Q: The target is the 23S rRNA (Guanosine(2251)-2'-O)-methyltransferase RlmB from Bacillota, possibly one domain of it.
Target, numbered sequentially along the chain shown: MTNYNKTDANVDENILIGRNPIREALKSGRDIEKILVQKGEISGSAREIIAKAREQKIIVQEVEKIRLDNVAPNHQGLVAFVSAYEYHDIDDILELAKTRGEEPFIIMLDGITDPHNLGAIIRSAECAGAHGIIIPSRRSAGLTATAVKASSGAVEHIHVAKVTNLVSTIQSLKKEGLWVYAADMEGEDYREVDFSGPVVLVIGAEGEGISKLVLENCDKKVSIPLKGQIQSLNASVAAGILMFEVMKGR
Starting nanobody, numbered the same way: EVQLVESGGGLVQAGGSLRLSCAASGRTDDIFAVGWFRQAPGKERTFVARILWLNGGTYYADSVKGRFTISRDNAKNTVYLQMNSLKPEDTAIYYCAAEGIGGRYSQWDYWGQGTQVTVSS
All structures and binding effects discussed here are computed estimates, and only experiments could confirm them. Trial 1 combines R50->H in CDR2 with R104->F in CDR3. How does the pair fare?

A: The variant with R50->H and R104->F is predicted to bind far more weakly, so the starting design remains the template. There, binder R50 forms a salt bridge with target E103, while R104 forms salt bridges with target D91 and E176 and a backbone hydrogen bond to K98. The variant has no reliably predicted pose. Phenylalanine is uncharged and histidine is at best weakly charged, so lost pairing with the target's acids is a likely reason.

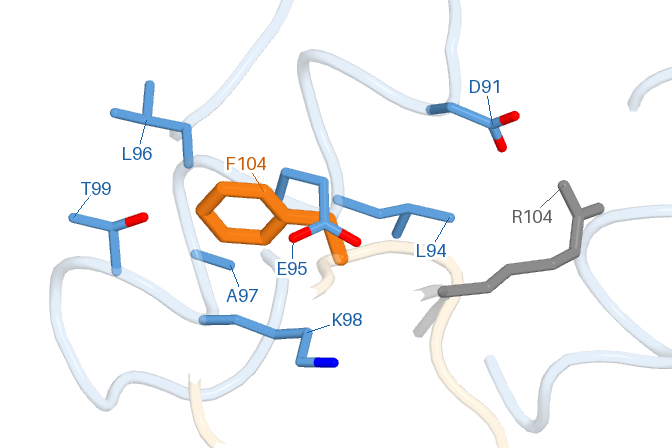
Close-up of R104->F laid onto the earlier design's pose, with the old side chain gray, the new one orange and target residues, including D91, L94 and K98, blue. Only one of the repeated predictions is pictured each time, with dashes for its possible hydrogen bonds; only those that persist from model to model count as bonds in the text.

Q: Trial 2 changes L52->H and Y59->I in CDR2, plus G102->Y in CDR3. What happens?

A: With L52->H, Y59->I and G102->Y together, computed binding goes down sharply, and the template stands. Its L52 packs against target E102 and E103. Y59 hydrogen-bonds to W179 and packs on G197 and P198, while G102 makes only slight contact with K98. None of these contacts can be traced in the variant, whose placement is uncertain. Isoleucine has neither tyrosine's ring nor its hydroxyl, which may contribute, but the three replacements are not separated.

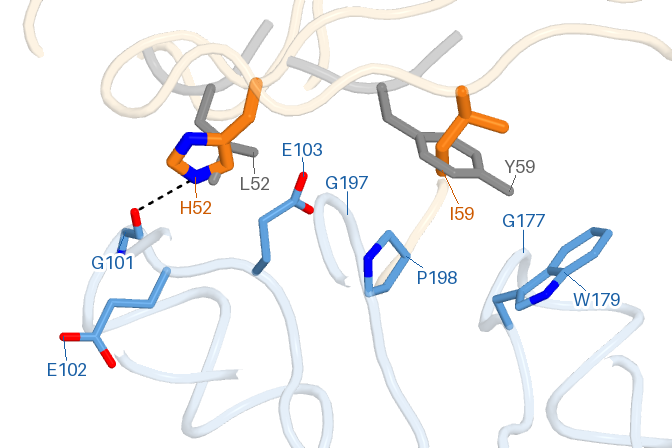
Close-up of Y59->I and L52->H, with target residues including E102, E103, W179, G197 and P198.

Q: Trial 3 pairs L54->S in CDR2 with I101->L in CDR3. Does the prediction move?

A: Hardly: L54->S with I101->L leaves predicted affinity about the same, and neither replacement is carried forward. L54 barely meets target G101, whereas S54 packs against it and its side chain hydrogen-bonds to the G101 backbone. At the other position, I101 has a backbone hydrogen bond to K98 that L101 lacks, keeping only a slight contact. The gain and the loss may roughly cancel.

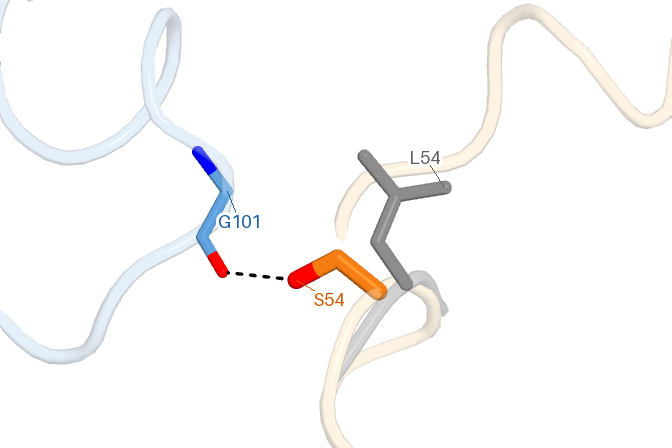
Close-up of L54->S beside target G101.

Q: Trial 4 brings L52->N and T58->N in CDR2 together with E99->Y in CDR3. Better or worse?

A: The combination of L52->N, T58->N and E99->Y comes out far behind in the prediction; the template is unchanged. In it, L52 packs on target E102 and E103, T58 lightly touches E103, and E99 both packs on K98 and forms a salt bridge with it. The model gives the variant no dependable pose. Tyrosine cannot supply E99's negative charge to K98, a plausible part of the problem.

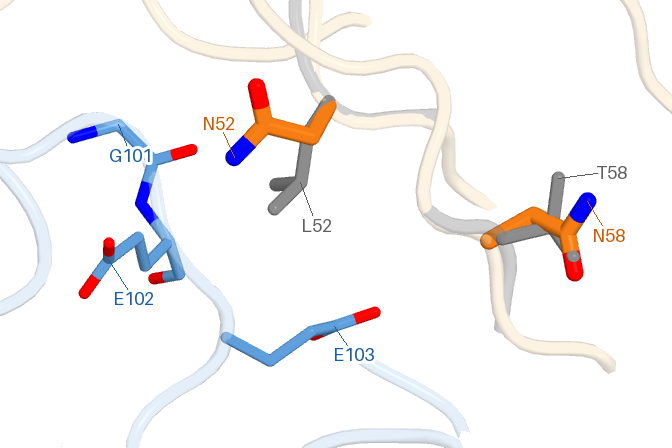
Close-up of L52->N and T58->N laid onto the earlier design's pose, with target G101, E102 and E103.

Q: Trial 5 has T58->L in CDR2, with G100->W and Y105->A in CDR3. Where does that land?

A: T58->L, G100->W and Y105->A together make a much poorer predicted binder, and the template stays. T58 has only a slight contact with target E103, and G100 contributes a backbone hydrogen bond to K98. Y105 is far more involved, packing on L94, K98, P104, E176 and L178. With no trustworthy pose for the variant, its new contacts are unknown. Alanine is too small to replace tyrosine's broad packing, which probably matters here.

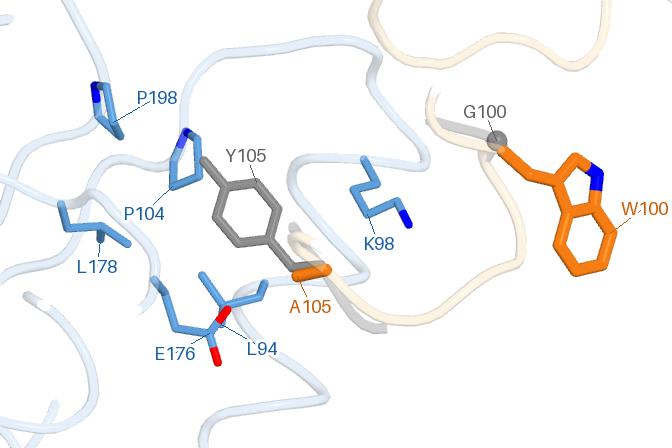
Close-up of Y105->A and G100->W laid onto the earlier design's pose, with target residues including L94, K98, P104, E176 and L178.

Q: Trial 6 keeps a ring at 105 with Y105->F, alongside L52->R in CDR2. Is that enough?

A: No: L52->R plus Y105->F is predicted to bind far more weakly, so the template holds. L52 packs on target E102 and E103, and Y105 packs on the L94, K98, P104, E176 and L178 group. The variant's position at the site is unresolved. The contacts do not explain this result: phenylalanine keeps the aromatic ring, and arginine's charge is opposite to that of the nearby glutamates. Which replacement does the damage remains open.

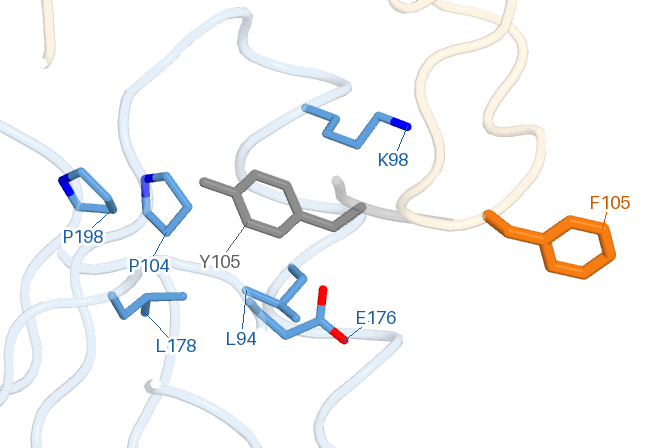
Close-up of Y105->F laid onto the earlier design's pose, with target residues including L94, K98, P104, E176 and L178.

Q: Trial 7 turns to CDR1 with F32->M, joined by L54->Y in CDR2. What does the model say?

A: Predicted affinity is much lower with F32->M and L54->Y, and neither enters the template. F32 packs on target K98 and G101; L54 only grazes G101. The variant cannot be placed with confidence. Methionine is greasy but not aromatic, so losing the flat ring beside K98 could be costly, although the larger side chain at 54 may also contribute.

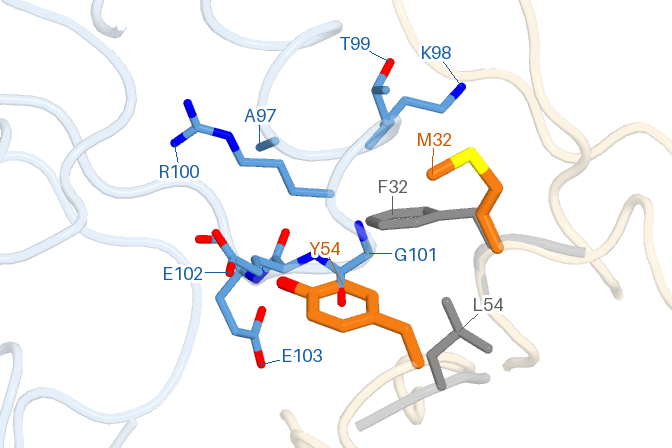
Close-up of F32->M and L54->Y laid onto the earlier design's pose, with target residues including K98, R100, G101 and E102.

Q: Trial 8 combines F32->L in CDR1, R50->T in CDR2 and G102->D in CDR3. How does it compare?

A: F32->L, R50->T and G102->D come out well behind the template in the prediction, and it remains in place. The template has F32 packed on target K98 and G101, R50 paired with E103, and G102 lightly touching K98. No firm pose emerges for the variant. Threonine cannot replace arginine's charge opposite E103, one likely cost among three untested separately.

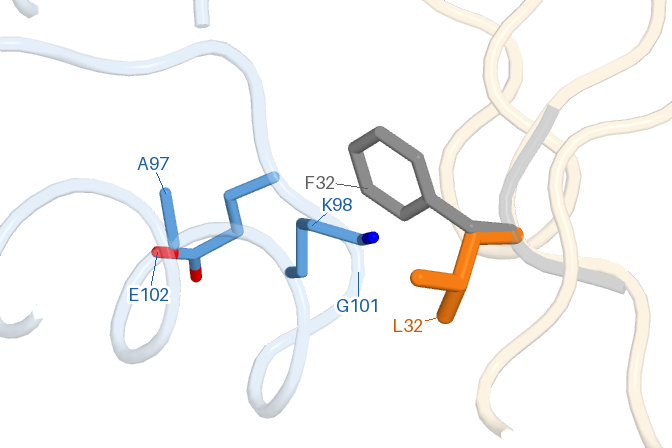
Close-up of F32->L laid onto the earlier design's pose, with target A97, K98, G101 and E102.

Q: Trial 9 alters W53->L in CDR2, and E99->Q and G100->L in CDR3. What is the effect?

A: With W53->L, E99->Q and G100->L, computed binding falls steeply; the template is kept. W53 has no steady target contact. E99 packs on and forms a salt bridge with target K98, and G100's backbone hydrogen-bonds to the same lysine. The variant's contacts cannot be read reliably. Glutamine is close to glutamate in size but uncharged, so the lost attraction to K98 is a reasonable suspect.

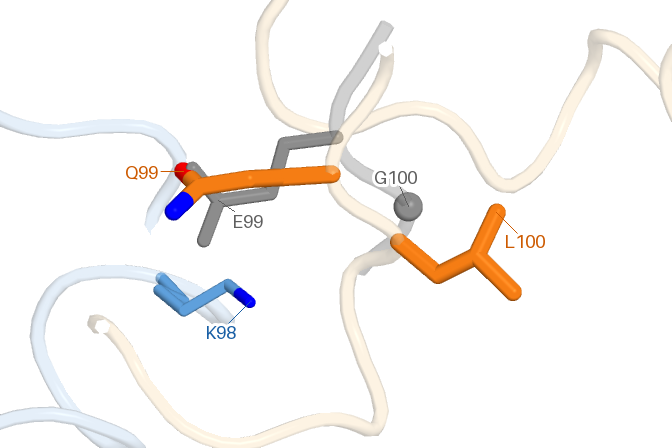
Close-up of E99->Q and G100->L beside target K98.

Q: Trial 10 makes T58->S in CDR2 and Y105->L in CDR3. Is the pair tolerated?

A: Not according to the model: T58->S with Y105->L is a far poorer predicted binder, and the template stays put. T58 barely contacts target E103, while Y105 packs across L94, K98, P104, E176 and L178. Again the variant lacks a credible pose. Leucine is nonpolar but has no ring, so Y105->L looks the likelier culprit, though the pair does not prove it.

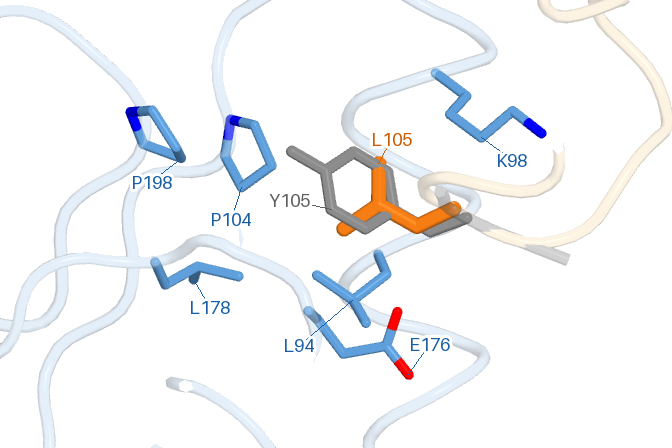
Close-up of Y105->L laid onto the earlier design's pose, with target residues including L94, K98, P104, E176 and L178.

Q: Trial 11 joins F32->Y in CDR1 to G100->S in CDR3. Which way does it go?

A: Up: F32->Y plus G100->S is predicted to bind more tightly, and both replacements join the template. Y32 still packs on target K98 and G101, adds packing on E102, and its side chain hydrogen-bonds to the E102 backbone. S100 preserves the backbone hydrogen bond to K98. R104 loses its salt bridge with D91. Tyrosine's hydroxyl adds polarity without giving up the ring, which may account for the gain, although G100->S is not isolated.

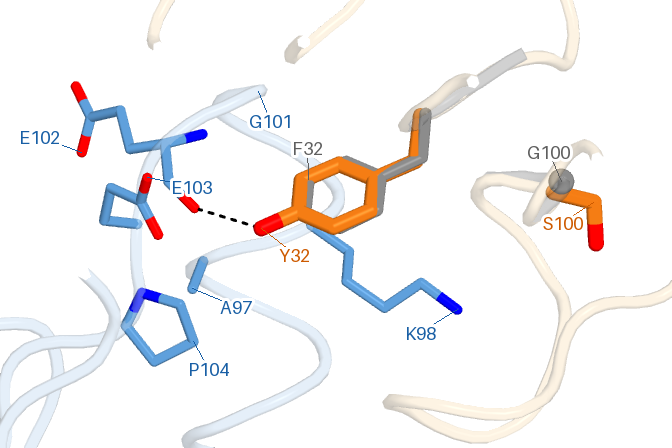
Close-up of F32->Y and G100->S, with target residues including K98, G101, E102 and E103.

Q: On this new template, trial 12 sets N55->S in CDR2 with G103->Q and Y105->V in CDR3. What follows?

A: N55->S, G103->Q and Y105->V send predicted affinity far down, leaving the template with Y32 and S100. There, the N55 side chain hydrogen-bonds to the backbone of target G101, G103's backbone hydrogen-bonds to K98, and Y105 packs on L94, K98, P104, E176 and L178. The variant's pose is too uncertain to interpret. Valine is smaller than tyrosine and not aromatic, so reduced packing is one probable factor.

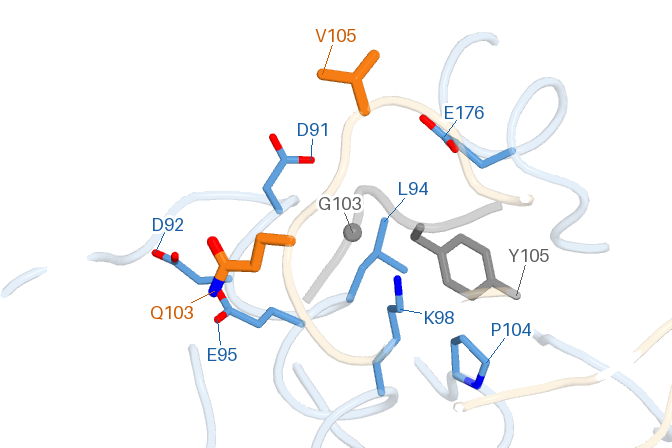
Close-up of Y105->V and G103->Q laid onto the earlier design's pose, with target residues including D91, L94, K98, P104 and E176.

Q: Trial 13 tries two basic residues, Y32->R in CDR1 and R50->K in CDR2. Do they suit the site?

A: Y32->R with R50->K is predicted to bind much more weakly, so Y32 and R50 stay. Y32 packs on target K98, G101 and E102 and hydrogen-bonds to the E102 backbone; R50 forms its salt bridge with E103. The variant yields no secure pose. Arginine at 32 loses the ring and puts positive charge near K98, a possible penalty. Since R50->K conserves charge, its share is harder to judge.

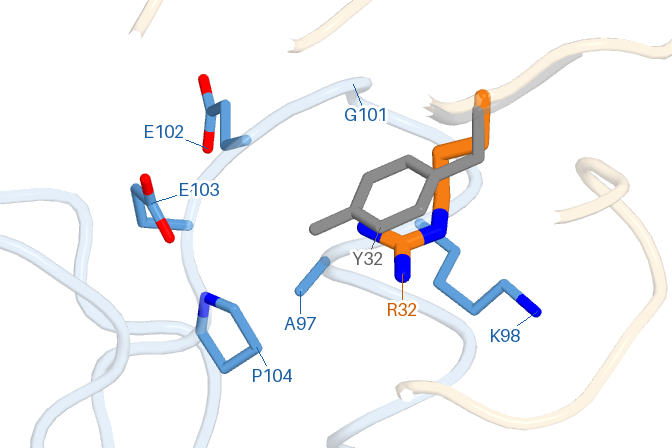
Close-up of Y32->R laid onto the earlier design's pose, with target residues including K98, G101, E102 and E103.

Q: Trial 14 groups L54->S and N55->K in CDR2 with S100->A in CDR3. What is the verdict?

A: L54->S, N55->K and S100->A come out ahead in the prediction, and all three enter the template. K55 gives up N55's hydrogen bond to the G101 backbone but packs on target G101 and E102 and forms a salt bridge with E102. S54 barely touches G101, where L54 lightly touched R100 as well. A100 retains the backbone hydrogen bond to K98. The new opposite-charge pairing at 55 is the clearest candidate for the gain, not a proven cause.

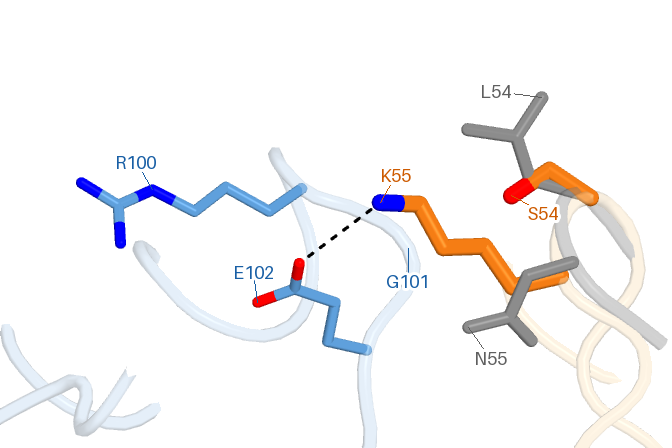
Close-up of N55->K and L54->S, with target R100, G101 and E102.

Q: Trial 15 takes L52->T in CDR2 and W108->Y in CDR3. How does the model rank it?

A: L52->T and W108->Y give a better predicted binder, and both are carried forward. T52 gives up packing on target E102, still packs on E103, and gains a side-chain hydrogen bond to the G101 backbone. Neither W108 nor Y108 has a steady target contact. Elsewhere, K55 hydrogen-bonds to the R100 backbone, Y59 packs on E103, and Y105 hydrogen-bonds to E103, while R104 loses its backbone hydrogen bond to K98. Threonine's polarity may suit this spot better than leucine, but the effect of W108->Y is unresolved.

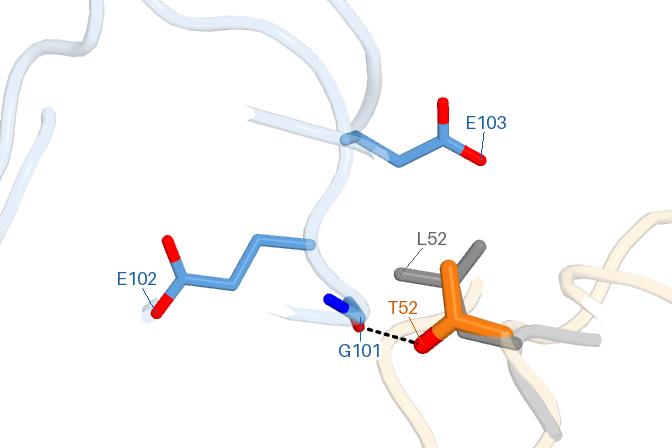
Close-up of L52->T, with target G101, E102 and E103.

Q: Which design is best overall, and what does this target want from a binder?

A: The best is the product of trial 15, carrying F32->Y, L52->T, L54->S, N55->K, G100->A and W108->Y. It is predicted to bind far more tightly than the start.
Best design: EVQLVESGGGLVQAGGSLRLSCAASGRTDDIYAVGWFRQAPGKERTFVARITWSKGGTYYADSVKGRFTISRDNAKNTVYLQMNSLKPEDTAIYYCAAEAIGGRYSQYDYWGQGTQVTVSS

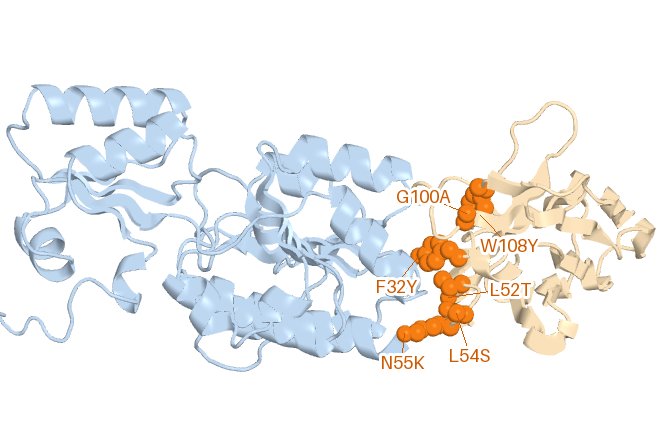
The whole complex, with the target pale blue, the binder pale orange and the side chains that differ from the start shown as orange spheres.

Because replacements always came in groups, these lessons are provisional. The predictions favor a binder that matches the target's mixed charges. Binder E99 answers target K98; R50 answers E103, K55 answers E102, R104 answers E176, and framework K65 answers D194. Removing charge at 50, 99 or 104 appears only in losing combinations, as does swapping R50 for lysine.

Aromatic side chains matter too. Position 32 favors tyrosine, which packs by K98 and reaches the E102 backbone; phenylalanine serves in the start, while methionine, leucine and arginine appear only in losing sets. Tyrosine at 105 packs across L94, K98, P104, E176 and L178, and no variant replacing it does well, even with phenylalanine. Y59 covers S196, G197 and P198, and its one replacement, isoleucine, also falls in a losing set.

At 52, small, polar threonine is favored, whereas histidine, asparagine and arginine all sit in losing groups. Position 100 accepts glycine, serine or alanine, each keeping the backbone hydrogen bond to K98; bulky tryptophan and leucine are best avoided. The backbones of I101 and G103 also bond to K98, and the S106 side chain bonds to the E176 backbone, so these contacts are worth preserving.